Side-chain changes in a minibinder against a bacterial DUF433 domain-containing protein

Target sequence: MQWRNQIERNPRIMCGKPVIKGTRITVELIVEMLGAGSTEQDILASYPHLKPEHVRAALAFAAASLASDEVILLDEQVA

Starting binder, 88 residues: SGERRARMRRTLELIRLMLIRTVEVMSNPNDQEAKQKMKDLVKELEKVADKKDVDKLADAVEKFAEEPSKNLSDVIQALIKILRKALQ

Modelled complex:
């Protein structure tokens, strides 16, 4: 999977939130920056060790988190 | 209710698909099929989400399809607005 090589979760890093592999930069932060009006270029300028594929990986991970698999839908129904 | 839950599921699925197509266009700005699929997804979202929010998304998608390097944030902002309302 394209994003699996670039996103990791480690309980000792950002409380287990998804991060760009080898960094403490969360998928959530990237999406929040985009939602606040930052461009892809703005994000890359702010974090020089990030590459364009990392921003794309963060968005792909976010899409996968919204997948209509039974785990997500069952959690909403049970809740 | 079951109807409300079904609308939420459909909205989330459409947002998921939109994010996938957005990433495809980011990866290949000449991918006209992905661009057209984004426009088609706007039409599907009109069926399940607030018209004002979807109109804003439609405008953002049109601009993003023309210049993918400049208009990503407007697409993401509009999707986040729709997502938040679906989760209320």
């Amino acid at each position: 999977m394209q994003w699996r090589n670039q996103i990791e979760r480690n309980p000792r890093i950002m409380c287990g939130k998804p991060v760009i592999k080898g960094t403490r930069i969360t998928v959530e932060l990237i999406v929040e920056m985009l939602g606040a009006g930052s461009t892809e270029q703005d994000i890359l300028a702010s974090y020089p060790h990030l590459k364009p594929e990392h921003v794309r990986a963060a968005l792909a991970f976010a899409a996968a988190s919204l997948a209509s698999d039974e785990v997500i839908l069952l959690d909403e129904q049970v809740a | 209710s079951g109807e409300r839950r079904a609308r939420m599921r459909r909205t989330l699925e459409l947002i998921r698909l939109m994010l996938i197509r957005t990433v495809e266009v980011m990866s290949n700005p000449n991918d006209q099929e992905a661009k057209q699929k984004m426009k088609d997804l706007v039409k599907e979202l009109e069926k399940v989400a607030d018209k004002k929010d979807v109109d804003k998304l439609a405008d953002a998608v049109e601009k993003f399809a023309e210049e993918p390097s400049k208009n990503l944030s407007d697409v993401i902002q509009a999707l986040i607005k729709i997502l938040r309302k679906a989760l209320q």

The site on this DUF433 protein is largely helical and nonpolar. Binder helix 1 lies along target Arg56, Leu59, Ala62, Ala63, Leu66 and Ala67, while helix 4 meets target Leu34, Gly35 and the loop at Gly37. Nothing here has been measured: the structures and all effects on binding are computed predictions. Each round mutates the reference, the best design so far, beginning with the starting binder.

Round 1. Arg16Phe with Leu19Asp is predicted to be severely damaging. In the reference, binder Arg16 lies against target Ala63, Leu66 and Ala67, and binder Leu19 covers target Ala62 and Ala63. The variant cannot be placed reliably. Burying a carboxylate against alanines is a plausible cost, though the phenylalanine may contribute.

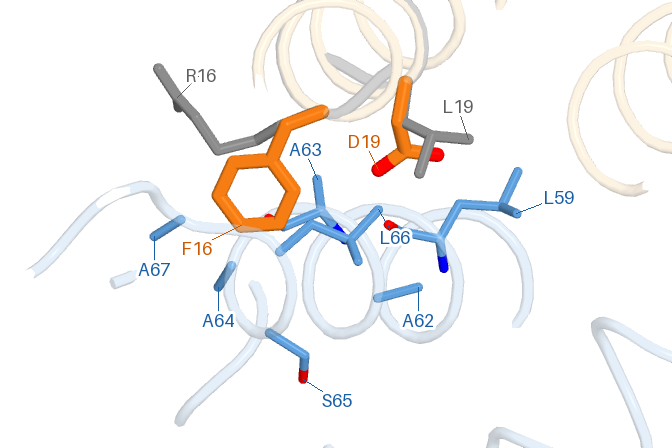
Arg16Phe and Leu19Asp overlaid on the reference pose near target Ala62, Ala63 and Leu66, with old side chains gray, new ones orange and target residues blue. In every panel, a dashed line is a polar contact in that particular model; the description keeps to bonds found in a majority of the models.

Round 2. Leu72Ala and Gln77Ala, both on helix 4, are predicted to be damaging. Binder Leu72 rests on target Leu34 and Leu59, where alanine finds no lasting contact. Binder Ala77 still touches target Gly35 but lacks the glutamine's hydrogen bond to its backbone. The binder shifts, and the contacts it picks up elsewhere apparently do not compensate.

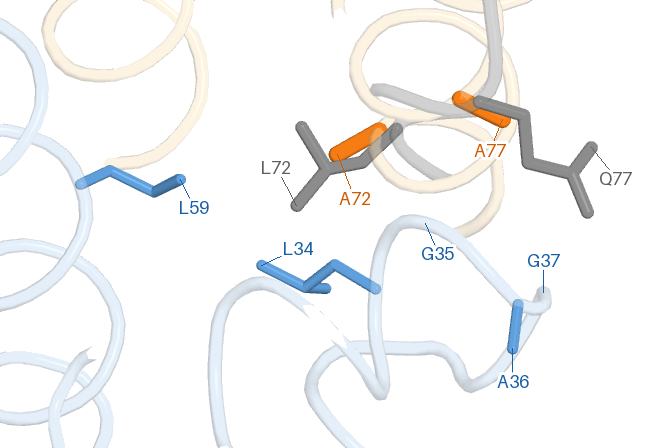
Leu72Ala and Gln77Ala beside target Leu34, Gly35 and Leu59.

Round 3. For Arg9Gln with Leu19Tyr, the prediction is severe damage, and no dependable binding mode emerges. Binder Arg9 has no stable contact to lose, so suspicion falls on position 19, where tyrosine may be too bulky to sit against target Ala62 and Ala63.

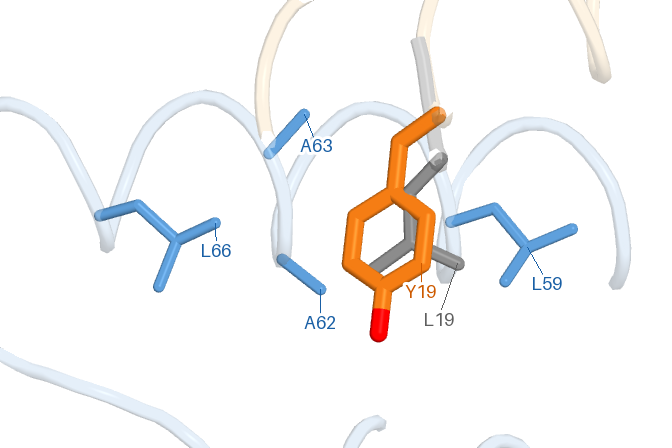
Leu19Tyr with target Leu59, Ala62, Ala63 and Leu66.

Round 4. Val23Leu plus Gln77Lys is predicted to be damaging. Binder Val23 touches target Leu59, and leucine reaches target Arg56 and Ala60 as well. However, the binder moves, its Leu19 leaves target Ala62, and its Lys77 meets target Gly35 without the hydrogen bond. Either the displacement or the missing bond could outweigh the extra packing.

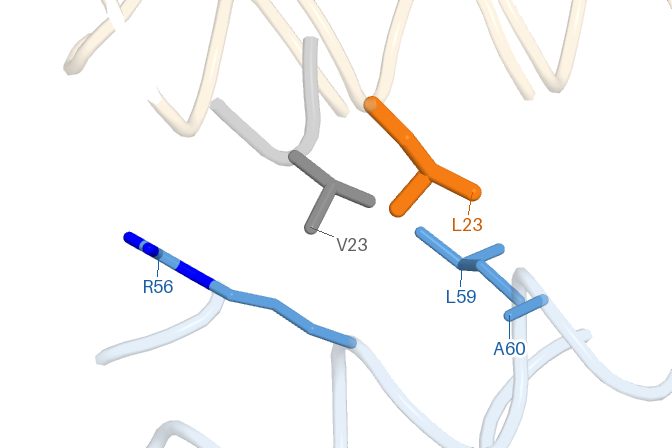
Val23Leu against target Arg56, Leu59 and Ala60.

Round 5. Arg9Leu with Leu72Ile is predicted to be advantageous, and the variant becomes the reference. Binder Ile72 keeps target Leu34 and exchanges target Leu59 for Thr39. As the binder resettles, its Ile76 gains target Gly35 and its Leu19 loses target Ala62. Binder Leu9 only grazes the target's own Ile72, so a better seating of helix 4 seems the likelier explanation, though neither mutation is tested alone.

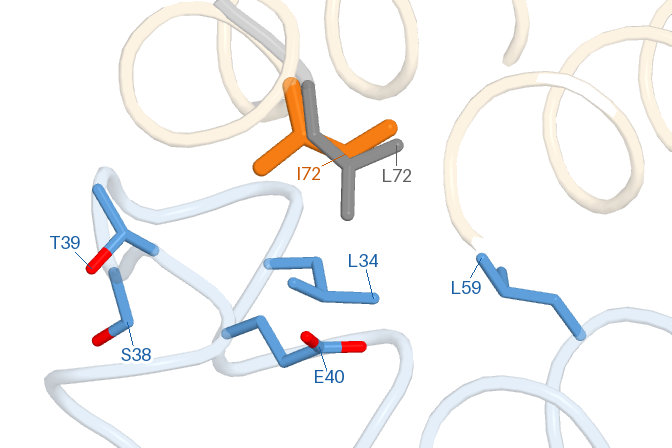
Leu72Ile among target Leu34, Thr39 and Leu59.

Round 6. Leu19Arg and Leu87Ile together are predicted to be highly damaging, leaving no credible complex. Binder Leu87 makes no persistent target contact, whereas Leu19 sits on target Ala63. A long, charged side chain probably suits that small nonpolar surface poorly.

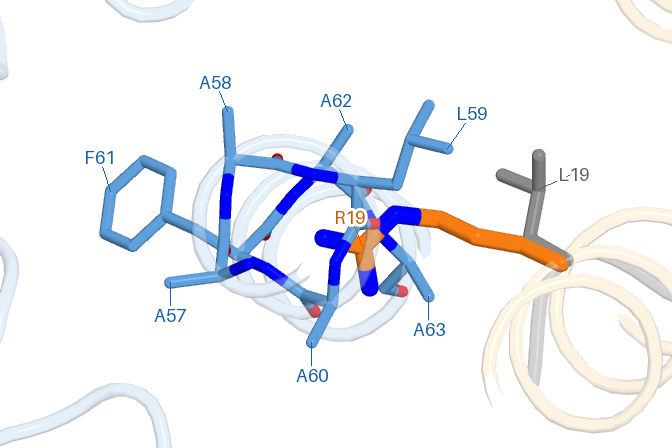
Leu19Arg overlaid on the reference pose near target Leu59, Ala62 and Ala63.

Round 7. Ser27Asn with Gln77Arg is predicted to be advantageous, and both are carried forward. Binder Ser27 only brushes target Met1 and Arg56, while the longer asparagine hydrogen-bonds to that arginine. Binder Arg77 preserves the packing and backbone hydrogen bond at target Gly35. Elsewhere, binder Leu19 regains target Ala62 and binder Ile72 loses target Thr39. The new bond may explain the gain, but Arg77 could share in it.

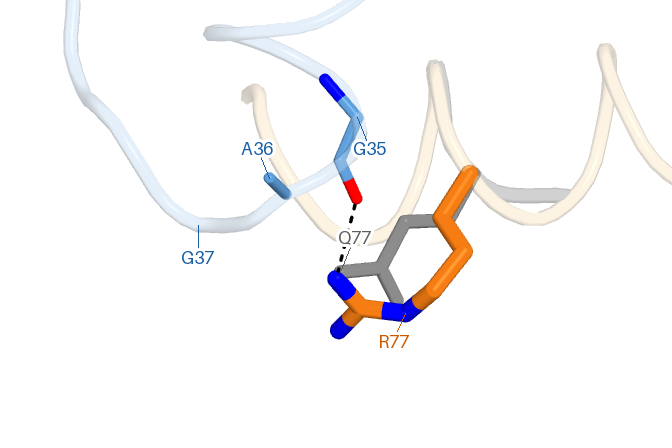
Gln77Arg beside target Gly35, Ala36 and Gly37.

Round 8. Combining Leu12Lys and Ile80Leu gives a predicted advantage and a new reference. Binder position 12 trades nonpolar contact with target Val71 for a salt bridge to target Asp69. Binder Ile80 only skims target Val31 and Gly35, whereas leucine settles against that valine. Charge pairing and closer packing may each help.

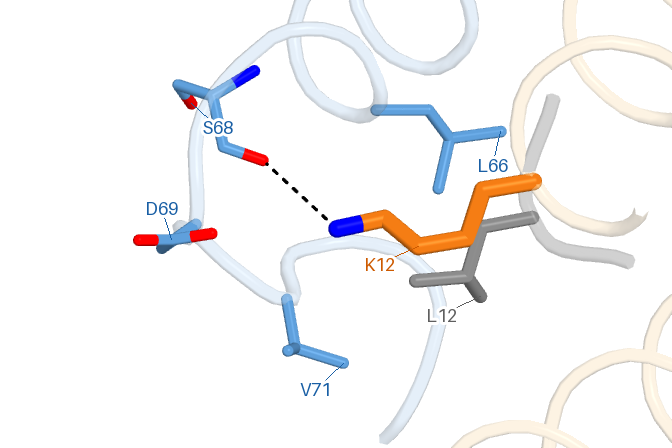
Leu12Lys with target Leu66, Asp69 and Val71.

Round 9. Arg16Lys with Ile76Leu is predicted to be severely damaging. In the reference, binder Arg16 spans target Ala63, Leu66 and Ala67, and binder Ile76 fits against target Leu34 and Gly35. The mutations conserve charge and hydrophobicity, yet the variant has no reliable placement, which suggests that exact shape matters at one or both positions.

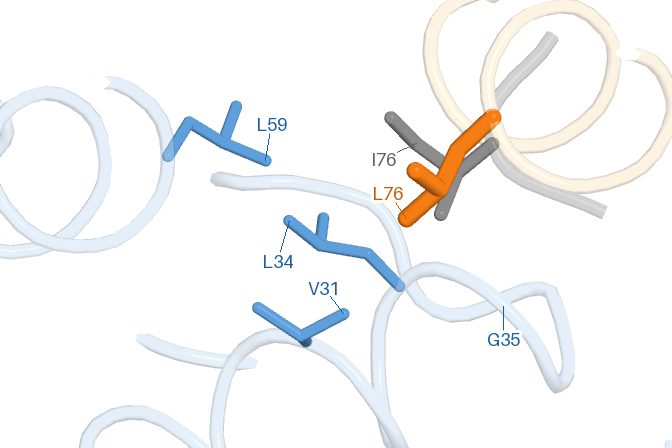
Ile76Leu among target Val31, Leu34, Gly35 and Leu59.

Round 10. The pair Lys12Gly and Ile76Val is predicted to be damaging. Glycine gives up the salt bridge to target Asp69, scarcely reaches target Leu66 and may loosen helix 1. Valine retains the contacts with target Leu34 and Gly35, but nearby binder Ser73 loses the hydrogen bonds it makes in the reference to the backbone of target Leu34 and Gly37.

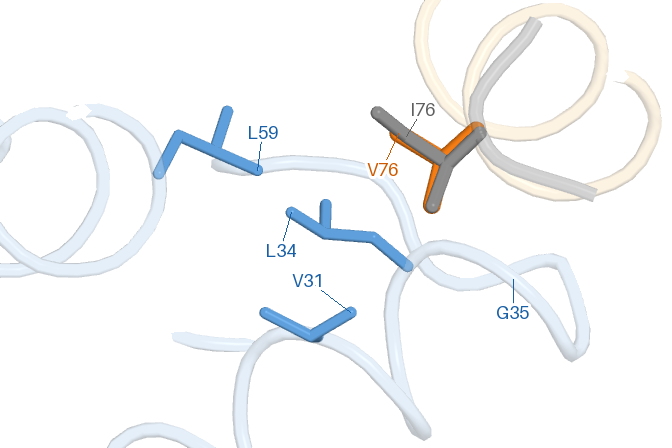
Ile76Val among target Val31, Leu34, Gly35 and Leu59.

Round 11. With Met26Ala and Asn27Ala, heavy damage is predicted. Binder Met26 lies across target Glu40, Arg56 and Leu59; alanine keeps only the packing and backbone hydrogen bond with Arg56. Binder Ala27 cannot make the asparagine's bond to that same arginine. On helix 4, Ile76 gains target Leu59, but Ile72 leaves target Leu34 and Ser73 loses its hydrogen bonds, so the mutated pair may help position both helices.

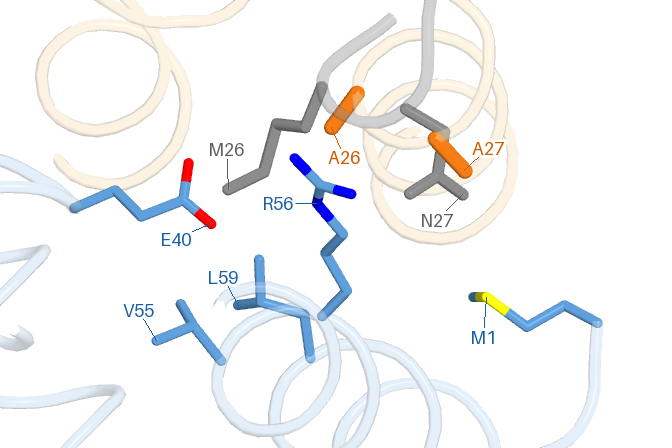
Met26Ala and Asn27Ala near target Glu40, Arg56 and Leu59.

Round 12. Arg16Pro plus Leu19Lys is predicted to be severely damaging, with no trustworthy pose. Proline removes the side chain that covers target Ala63, Leu66 and Ala67 and probably distorts helix 1. Lysine brings a charge to the spot where leucine meets target Ala63. Either might suffice.

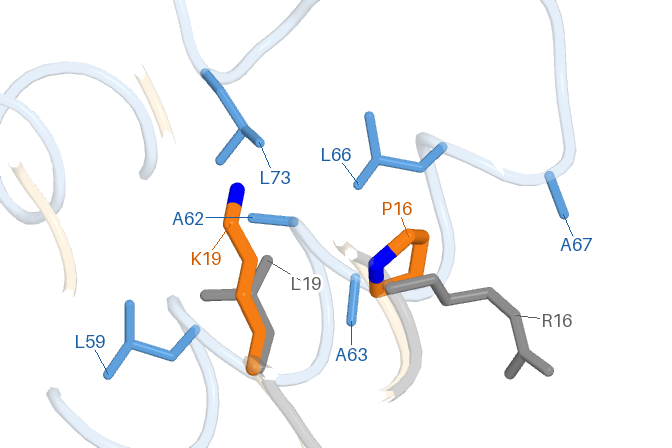
Arg16Pro and Leu19Lys overlaid on the reference pose near target Ala63, Leu66 and Ala67.

Round 13. Ile72Asn and Arg77Phe are predicted to be very damaging, and the binder's position becomes uncertain. Asparagine puts a polar amide where isoleucine contacts target Leu34 and Thr39, while the phenylalanine ring cannot replace arginine's hydrogen bond to target Gly35. Helix 4 presumably loses nonpolar and polar support together.

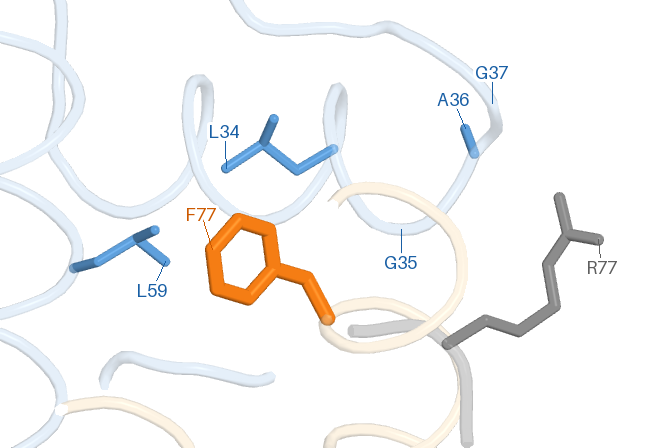
Arg77Phe overlaid on the reference pose near target Gly35, Ala36 and Gly37.

Round 14. For Ser73Val with Leu83Ala, the predicted effect is severely damaging, and no convincing complex forms. Binder Ser73 sits against target Gly37 and hydrogen-bonds to the target backbone there and at Leu34; valine is bulkier and has no hydroxyl. Shortening binder Leu83 would also withdraw packing from target Leu66, so the cause cannot be assigned to one mutation.

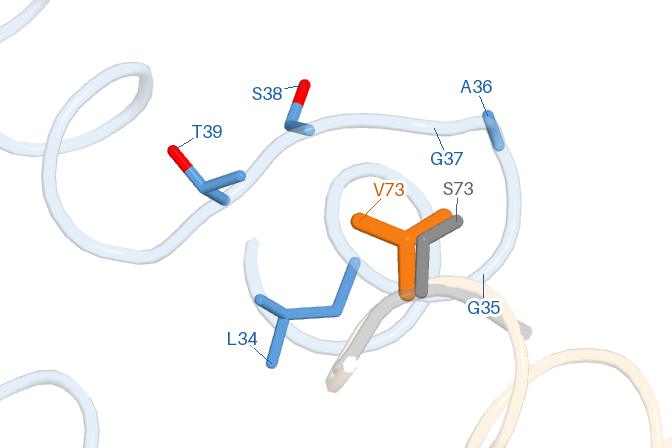
Ser73Val overlaid on the reference pose near target Leu34, Gly37 and Thr39.

Round 15. Ser73Tyr with Arg77Lys is predicted to be highly damaging. The variant has no well-defined pose, but a tyrosine ring seems too large for the serine's place beside target Leu34 and Gly37. Lysine may also forfeit the bond to target Gly35, as it does in round 4.

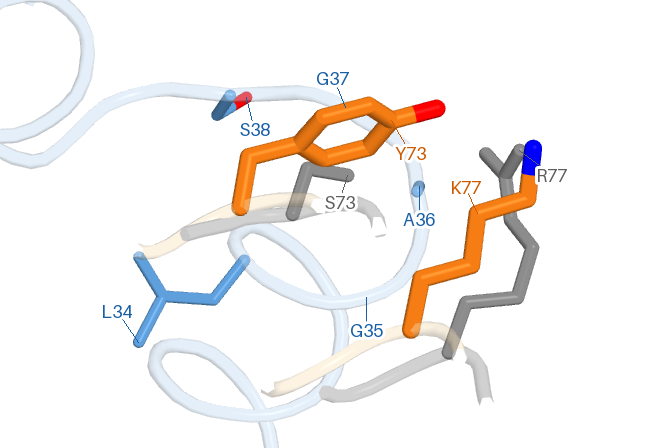
Ser73Tyr and Arg77Lys beside target Leu34, Gly35 and Gly37.

Round 16. Arg77Glu and Leu87Gly are predicted to be damaging. Glutamate still touches target Gly35, but the hydrogen bond is gone, as expected for a side chain with no donor to offer a backbone carbonyl. Binder Ser73 also loses its bonds to the target backbone. Binder position 87 stays off the interface, although glycine could fray the helix end.

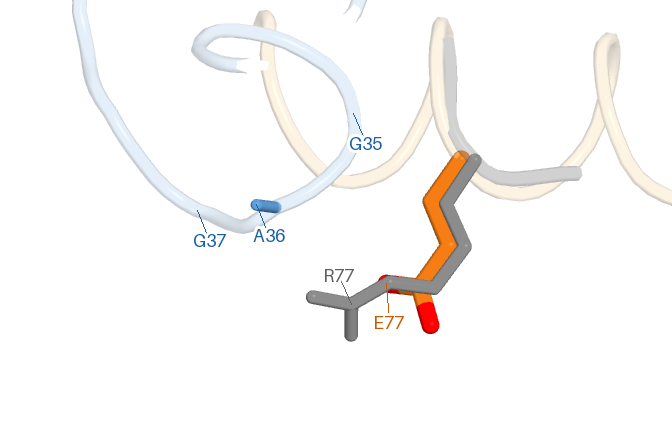
Arg77Glu beside target Gly35, Ala36 and Gly37.

Round 17. Ser69Leu with Ser73Phe is predicted to be severely damaging. The binder adopts a different pose, in which its position 69 grazes target Arg56 instead of Thr39. Binder Phe73 contacts target Leu34, Thr39, Glu40, Ile43, Val55 and Leu59, but the serine's hydrogen bonds are absent. The ring apparently finds room only at the expense of the original arrangement.

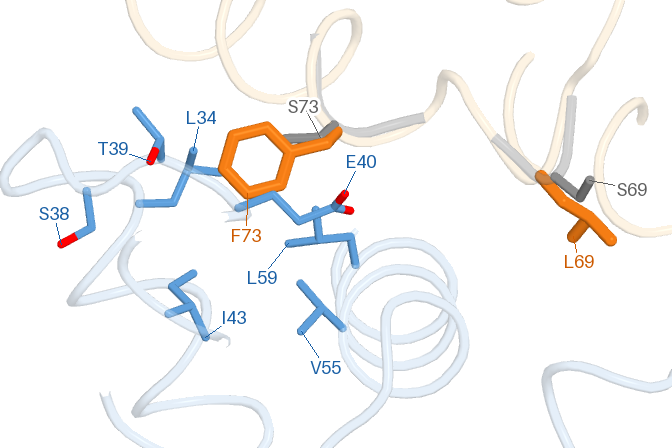
Ser69Leu and Ser73Phe near target Leu34, Thr39, Ile43 and Leu59, with the reference binder overlaid on the new pose.

The best design overall is the reference from round 8, carrying Arg9Leu, Leu12Lys, Ser27Asn, Leu72Ile, Gln77Arg and Ile80Leu. It is predicted to be far better than the start, and its interface is modelled with confidence.

Its sequence: SGERRARMLRTKELIRLMLIRTVEVMNNPNDQEAKQKMKDLVKELEKVADKKDVDKLADAVEKFAEEPSKNISDVIRALLKILRKALQ

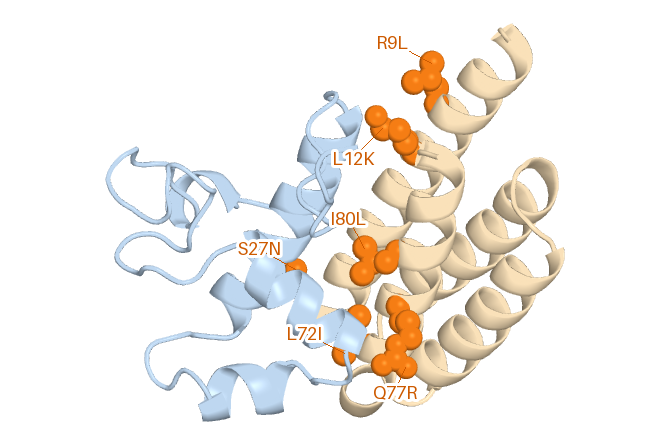
The final complex, with the target pale blue, the binder pale orange and side chains that differ from the start as orange spheres.

Since the mutations come in pairs, the preferences at single positions are inferences. On binder helix 1, the predictions favor Leu19 against target Ala63, Ile15 and Arg16 over target Leu66, and Val23 and Met26 on target Leu59. Polar partners flank this strip, with binder Lys12 pairing with target Asp69 and binder Asn27 bonding to target Arg56.

On helix 4, they favor isoleucines at 72 and 76 around target Leu34, and leucines at 80 and 83 against target Val31 and Leu66. The exposed target backbone from Leu34 to Gly37 is best met by a small hydroxyl at binder position 73 and a donor such as arginine or glutamine at 77. The predictions disfavor charged or aromatic residues at binder position 19, extra bulk at 73, alanine or asparagine at 72, and trimming 26 and 27 together. Even conservative replacements at 16 and 76 call for caution.